Antibody variants against serine acetyltransferase

The surface our antibody covers on serine acetyltransferase is mostly loops, with a little helix and strand, and it mixes charged, polar and hydrophobic side chains. Nothing here is measured in the lab: every structure and every outcome is a computed prediction.

Here is the target: MFNRLKEDIDNIMHKDPAIKSVMEVILYPSIHALLFHKVSHKLYKAKLYFLARLISQISRFLTGIEIHPGALIGRRVFIDHGMGVVIGETAEIGDNVTIYHGVTLGGVGTEQGKRHPSIGDNVIIGAGAKILGPIEIGENSKIGANSVVLKSVPKNKTVVGIPGKILEDII

And here is the starting Fv: VH: QVQLVQSGAEVKKPGASVKVSCKASGYKFTDYYIHWVRQAPGQGLEWMGRINAYDGDTKYAPRLQDRVTMTRDTSTSTVYMELSSLRSEDTAVYYCARGRAFTINYWGQGTTVTVSS VL: DVVMTQSPLSLPVTLGQPASISCKSSQSLVLDGVFTFVNWFQQRPGQSPRRLIYEVSYRDSGVPDRFSGSGSGTDFTLKISRVEAEDVGVYYCMQGTYFPQTFGQGTRLEIK

Structure prediction before any mutation:
Amino acid sequence: MFNRLKEDIDNIMHKDPAIKSVMEVILYPSIHALLFHKVSHKLYKAKLYFLARLISQISRFLTGIEIHPGALIGRRVFIDHGMGVVIGETAEIGDNVTIYHGVTLGGVGTEQGKRHPSIGDNVIIGAGAKILGPIEIGENSKIGANSVVLKSVPKNKTVVGIPGKILEDII
Amino acid sequence: QVQLVQSGAEVKKPGASVKVSCKASGYKFTDYYIHWVRQAPGQGLEWMGRINAYDGDTKYAPRLQDRVTMTRDTSTSTVYMELSSLRSEDTAVYYCARGRAFTINYWGQGTTVTVSS
Amino acid sequence: DVVMTQSPLSLPVTLGQPASISCKSSQSLVLDGVFTFVNWFQQRPGQSPRRLIYEVSYRDSGVPDRFSGSGSGTDFTLKISRVEAEDVGVYYCMQGTYFPQTFGQGTRLEIK
């Protein structure tokens, strides 16, 4: 637990060169949302669903970042600015992912339970992007701001536009 | 390099159980599902179920759900599939395969299970 | 359960010629009007299956350009533009959209 918290703090300090001291990290919505999510996810796994959702909603109120208690969040995730981010129940987020404000990892109806995206390691998701459905974003890929992504993305690709297209395929 | 290495061939009598192991390497074990698919001699592929390596959550094909159990050990990156109350029609090659909920992308070498009296 | 029906079940092809394999589902595989999880696998003699195509039309890493997938709704097609000797084997479609996942019966591709 404490090693993971230290990683998250160090990650924020690394990714934002404007920080002058570790005390400034207390001002970052990302660290608070991730801490609340640890608690809400633990409650969710214990099947205490109402209490899990309550903690998640308190976090949303305080940070502007909505993470469903069921979501799986990797190490060193940075949710930059964060206002308007929504991460759904069956979303899976890998390590070293950066998520900007207004991003939606959104679900669709399905009998199988898994209905939200899976985000590979080292992915960068630009502000306002909508990644929808039980699709996979391959590691090291970049999702352009305001893109609407409705199909899986291979590793090491850049996606832009509405609907999202792999940049390498259109130029 | 992604590898799935399965345990060796087994010969069992009707009514017994078999437990096949699948050791994963070359990727972050907890990020993916492991699916099990079997292939009876001269036949096609039959999906048996899957397990989420992160939390051990399972979904089994309805036809097999009373007899199949899948577990995982994150410390050894290994998944186990146990099939009980074996019948002669359970004779097949059993594959583990890595994937996500809706697709499979890497397959083990297969484990032959023969059920004969 | 969703039934995946392949045709033909046996496909003899002259080397260098195109091949086409059809897969038809018993119900639409389009989720919410946009998402379709249809996969194609190749099983060479004596080997484990290998994924060729996912999400209808995306080639997996290392799969030659001569393989392509297409289709929508209930009708899906795997095409091989120029059959090579190493393409001999059995080809399976699989739907992942609906529980439980189901495979087609397989199409055996052989060189004439």

Antibody residues carry the label VH or VL and are numbered sequentially along each chain. We compare each design with the parent sequence, meaning the best one so far.

Design 1. The interaction made by the VH Tyr33Gly + VL Val34Tyr variant is predicted to lose strength against the parent sequence. VH Tyr33 only grazes target Glu92 and Lys114, and VL Val34 just reaches target Leu150, yet the variant cannot be placed reliably. Removing one ring may loosen a loop, or adding the other may crowd it; we cannot separate the two.

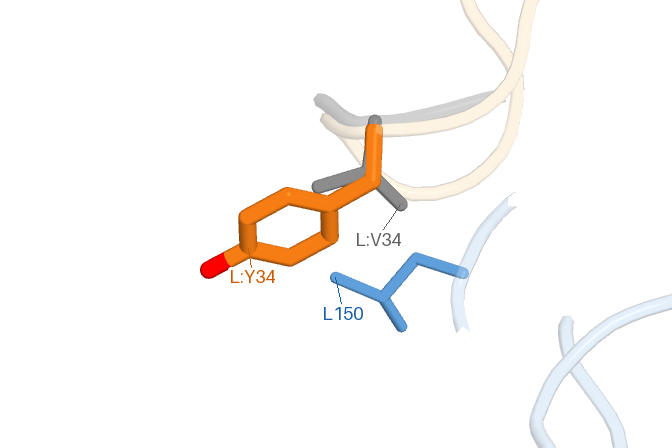
VL Val34Tyr laid onto the parent's pose near target Leu150, with the old side chain gray, the new one orange and the target blue. Throughout, dashed lines are the polar contacts of just the one model drawn; a bond that most other predictions lack is treated as absent in the text.

Design 2. Basically, VH Phe102Tyr pushes predicted binding downward. This CDR-H3 phenylalanine rests against target Gln112, Lys114 and Pro134, while tyrosine leaves the docking uncertain. The swap adds only a hydroxyl, so perhaps the site has no room or hydrogen-bond partner for it.

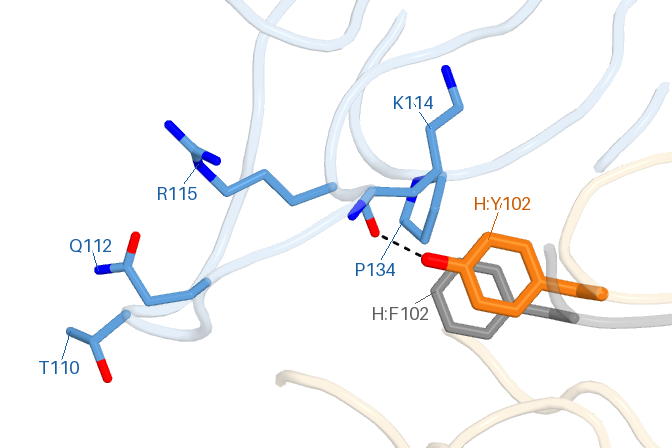
VH Phe102Tyr among target Gln112, Lys114 and Pro134.

Design 3. VL Thr97Asn appears detrimental to modelled binding. In CDR-L3, the threonine hydrogen-bonds to target Gln112 through its backbone. Asparagine could do that too, and the variant gives no dependable structure, so the contacts do not explain the loss.

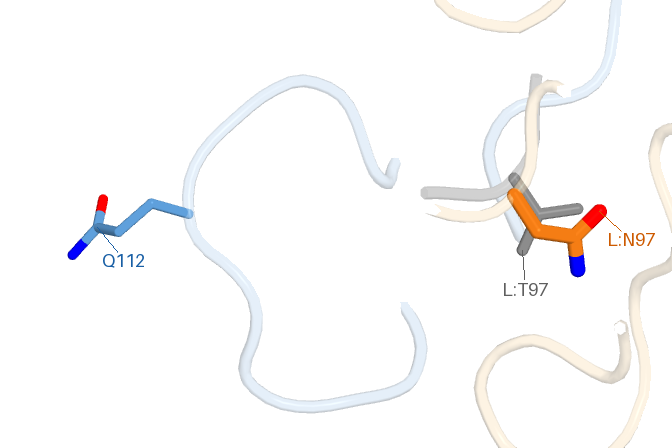
VL Thr97Asn beside target Gln112.

Design 4. If you make VL Phe99Pro, expected binding goes down. The CDR-L3 ring lies against target Gln112, and with proline no clear binding mode emerges. Proline both removes that aromatic surface and restricts the backbone, and either could be the cost.

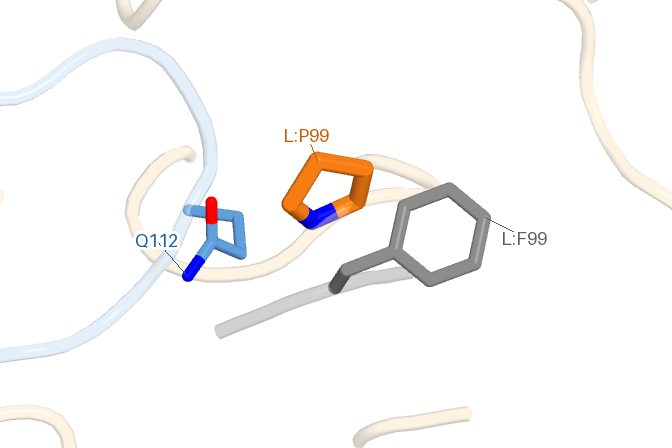
VL Phe99Pro beside target Gln112.

Design 5. Once VH Phe102Ala is made, the predicted interaction is undermined. We have no trustworthy complex to inspect, but a lone methyl probably cannot fill the space the ring occupies between target Gln112, Lys114 and Pro134.

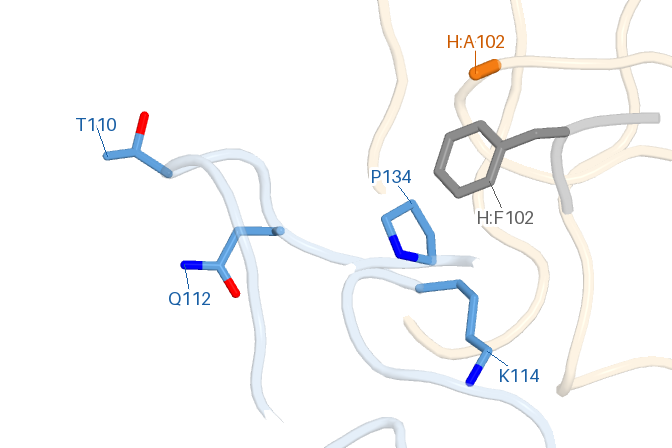
VH Phe102Ala with target Gln112, Lys114 and Pro134.

Design 6. The VL Gly96His variant's computed binding underperforms the parent sequence. This CDR-L3 glycine makes another backbone hydrogen bond to target Gln112, and histidine leaves the complex poorly defined. The loop may need glycine's small size or its backbone freedom.

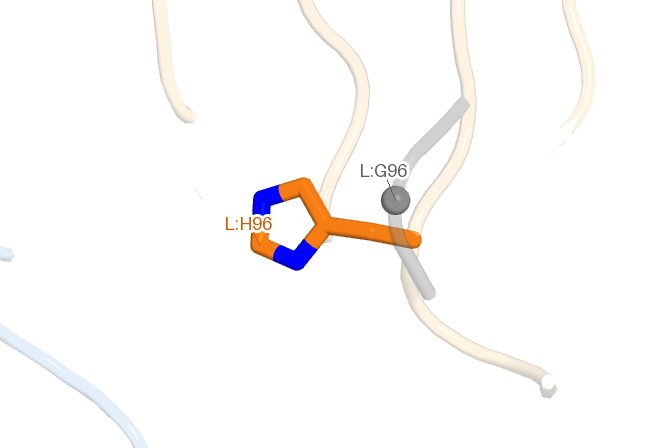
VL Gly96His, with no target residue near enough to draw.

Design 7. With VH Asp31Arg, the predicted interaction gains a great deal of strength over the parent sequence. The CDR-H1 aspartate holds a negative charge close to target Asp121. Arginine instead forms salt bridges with target Asp95 and Asp121 and leans on Gly94. Turning repulsion into attraction is the likely explanation, and this design becomes the parent.

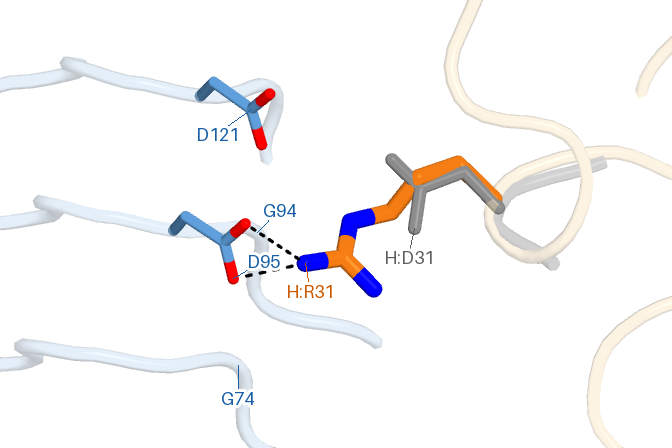
VH Asp31Arg with target Gly94, Asp95 and Asp121.

Design 8. VH Arg31Lys + VH Ala101Gly pushes modelled binding sharply downward, and no reliable arrangement remains. Lysine keeps the charge facing target Asp95 and Asp121 but lacks arginine's broad, forked tip. Glycine removes the CDR-H3 methyl that touches target Lys114 and may loosen that loop. Either swap could be responsible.

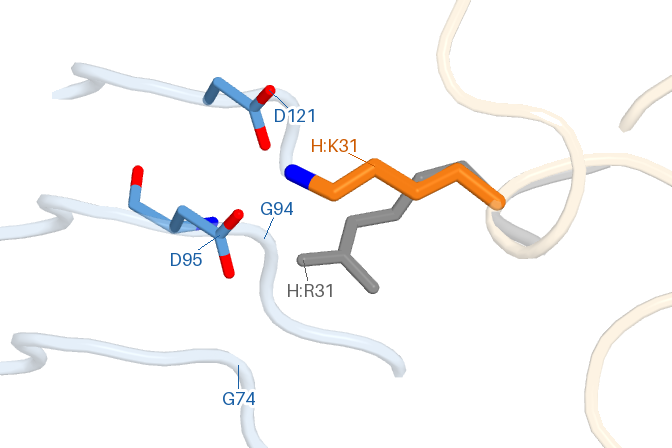
VH Arg31Lys laid onto the parent's pose near target Asp95 and Asp121.

Design 9. VH Arg31His + VH Arg100His appears highly detrimental to predicted binding. In the parent, VH Arg31 pairs with target Asp95 and Asp121, and VH Arg100, in CDR-H3, with target Glu92 and Glu136. The variant's placement is uncertain. Histidine, being shorter and mostly neutral, probably gives up those salt bridges, though this pair alone cannot tell us which position matters.

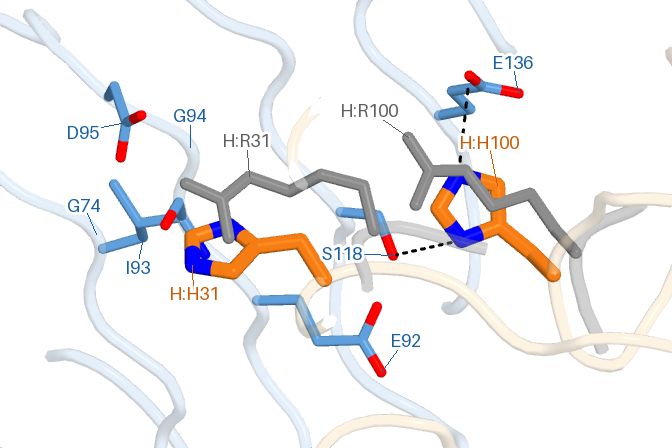
VH Arg31His + VH Arg100His with target Glu92, Asp95 and Glu136.

Design 10. If you make VL Asp32Tyr, computed binding goes down. The CDR-L1 aspartate sits against target Val108, and tyrosine touches both Val108 and Gly109. But VL Phe37 loses its contact with target Ile135, which suggests that the bulky ring disturbs packing nearby.

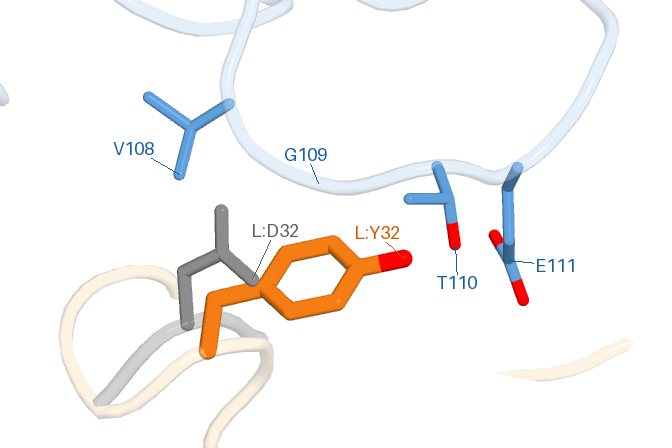
VL Asp32Tyr along target Val108, Gly109, Thr110 and Glu111.

Design 11. Once VH Phe102Ala + VL Asp32Tyr is made, the modelled interaction is severely undermined. The tyrosine alone still gives a defined complex, whereas the pair does not. Losing the VH ring from target Gln112, Lys114 and Pro134 seems to compound the damage, and a new ring near target Val108 is no substitute.

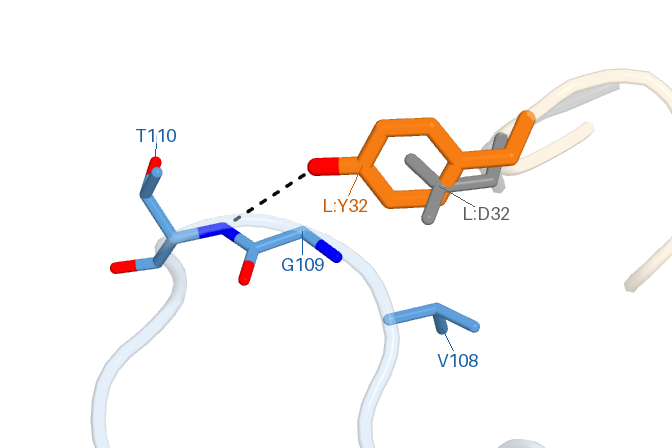
VL Asp32Tyr near target Val108, Gly109 and Thr110.

Design 12. The VH Arg100His variant's predicted binding roughly parallels that of the parent sequence, which we keep. The salt bridges to target Glu92 and Glu136 go, as does the contact with Ser118. Histidine still touches target Glu136 and hydrogen-bonds to it, while VL Tyr54 picks up target Ser152. That tolerance points to VH Arg31His as the likelier culprit in design 9.

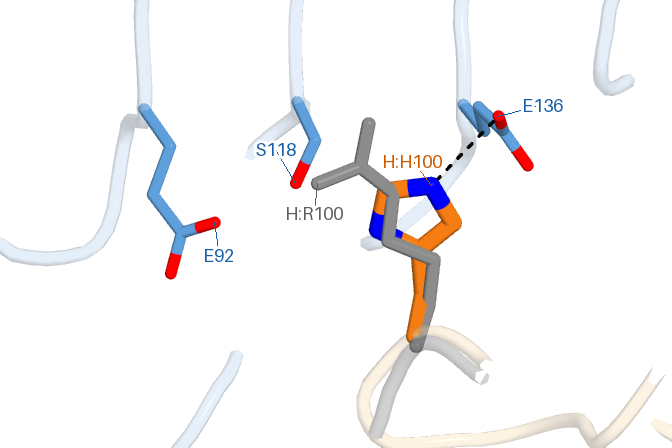
VH Arg100His with target Glu92, Ser118 and Glu136.

Design 13. The interaction made by VH Arg100Val + VL Thr97Tyr is expected to lose a great deal of strength against the parent sequence. Valine cannot offer target Glu136 the polar bond that arginine or histidine does, and tyrosine may displace the VL backbone from target Gln112. With two swaps and no credible structure, both remain guesses.

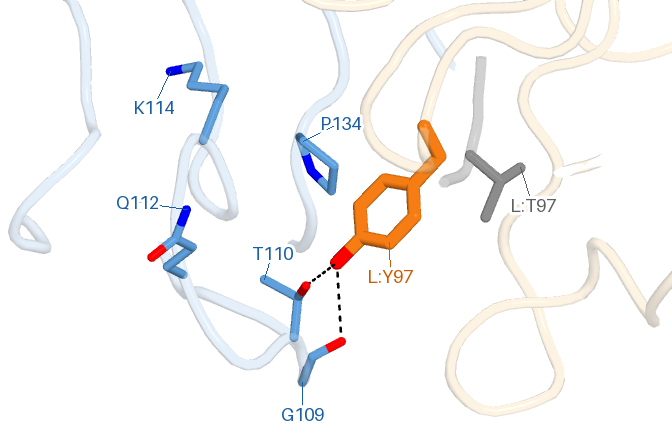
VL Thr97Tyr near target Gln112, Lys114 and Pro134.

Design 14. Basically, VH Phe102Met + VL Ser57Asp pushes predicted binding upward. Of the ring's contacts, methionine keeps the one with target Pro134. In CDR-L2, a serine with no lasting target contact becomes an aspartate salt-bridged to target Lys151. Elsewhere, VH Tyr33 gains a hydrogen bond to target Glu92, and VH Asp55 a salt bridge to target Lys45. The new charge pairs plausibly help, but we cannot credit either swap alone. Both go forward.

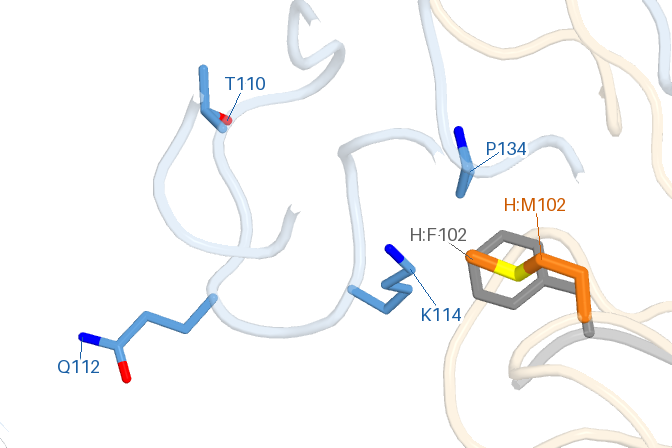
VH Phe102Met among target Gln112, Lys114 and Pro134.

Design 15. VL Phe35Met appears beneficial to modelled binding. The CDR-L1 ring covers target Val108, Leu132, Gly133, Ile135 and Leu150, and methionine keeps all but Leu132. VL Val34 now meets target Val108, and VL Tyr58 hydrogen-bonds to the backbone of target Ser152. A flexible hydrophobic chain may let its neighbours settle closer. This is the new parent.

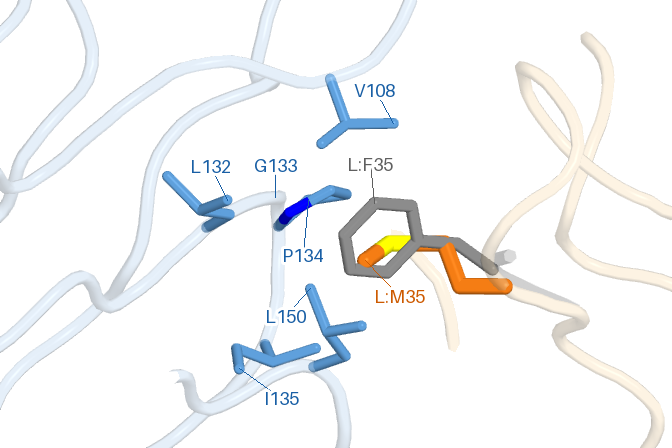
VL Phe35Met with target Val108, Leu132, Ile135 and Leu150.

Design 16. If you make VL Tyr58Ser + VL Phe99Leu, expected binding goes up. In CDR-L2, serine gives up tyrosine's bond to target Ser152 and most of its contact with Lys151. In CDR-L3, the phenylalanine by now only skims target Glu111, whereas leucine settles against Gln112. VH Arg50 and the VL Thr97 backbone also regain hydrogen bonds to that glutamine. A closer fit there may outweigh the lost contacts, though neither swap is tested alone. We keep both.

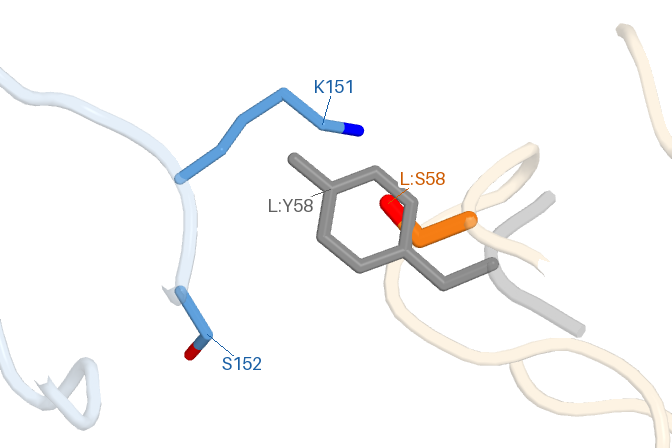
VL Tyr58Ser beside target Lys151 and Ser152.

Design 16 ranks highest overall, with predicted binding far better than the start. It carries VH Asp31Arg + VH Phe102Met + VL Phe35Met + VL Ser57Asp + VL Tyr58Ser + VL Phe99Leu.

Here is its sequence: VH: QVQLVQSGAEVKKPGASVKVSCKASGYKFTRYYIHWVRQAPGQGLEWMGRINAYDGDTKYAPRLQDRVTMTRDTSTSTVYMELSSLRSEDTAVYYCARGRAMTINYWGQGTTVTVSS VL: DVVMTQSPLSLPVTLGQPASISCKSSQSLVLDGVMTFVNWFQQRPGQSPRRLIYEVDSRDSGVPDRFSGSGSGTDFTLKISRVEAEDVGVYYCMQGTYLPQTFGQGTRLEIK

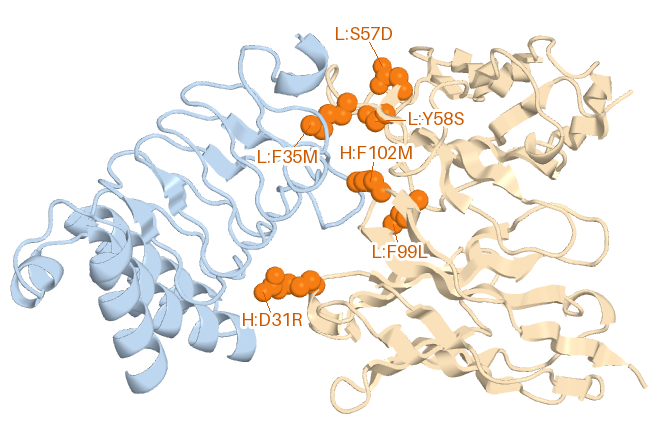
The whole final complex, with the target pale blue, the antibody pale orange and side chains that differ from the start as orange spheres.

So what does this target want? Most clearly, the predictions favor arginine at VH 31, joining VH Lys28 opposite target Asp95 and Asp121. At VH 100, arginine or histidine can serve target Glu136. Aspartate at VL 57 complements target Lys151, though that evidence comes from a paired swap.

They also favor methionine at VL 35, over the hydrophobic patch of target Val108, Ile135 and Leu150. Sizeable nonpolar side chains suit VH 102 and VL 99, against target Pro134 and Gln112. Glycine at VL 96 and threonine at VL 97 are worth keeping, with their backbone bonds to target Gln112.

Finally, the predictions argue against a negative charge at VH 31, alanine or tyrosine at VH 102, tyrosine at VL 32, and histidine, asparagine and proline at VL 96, 97 and 99 respectively.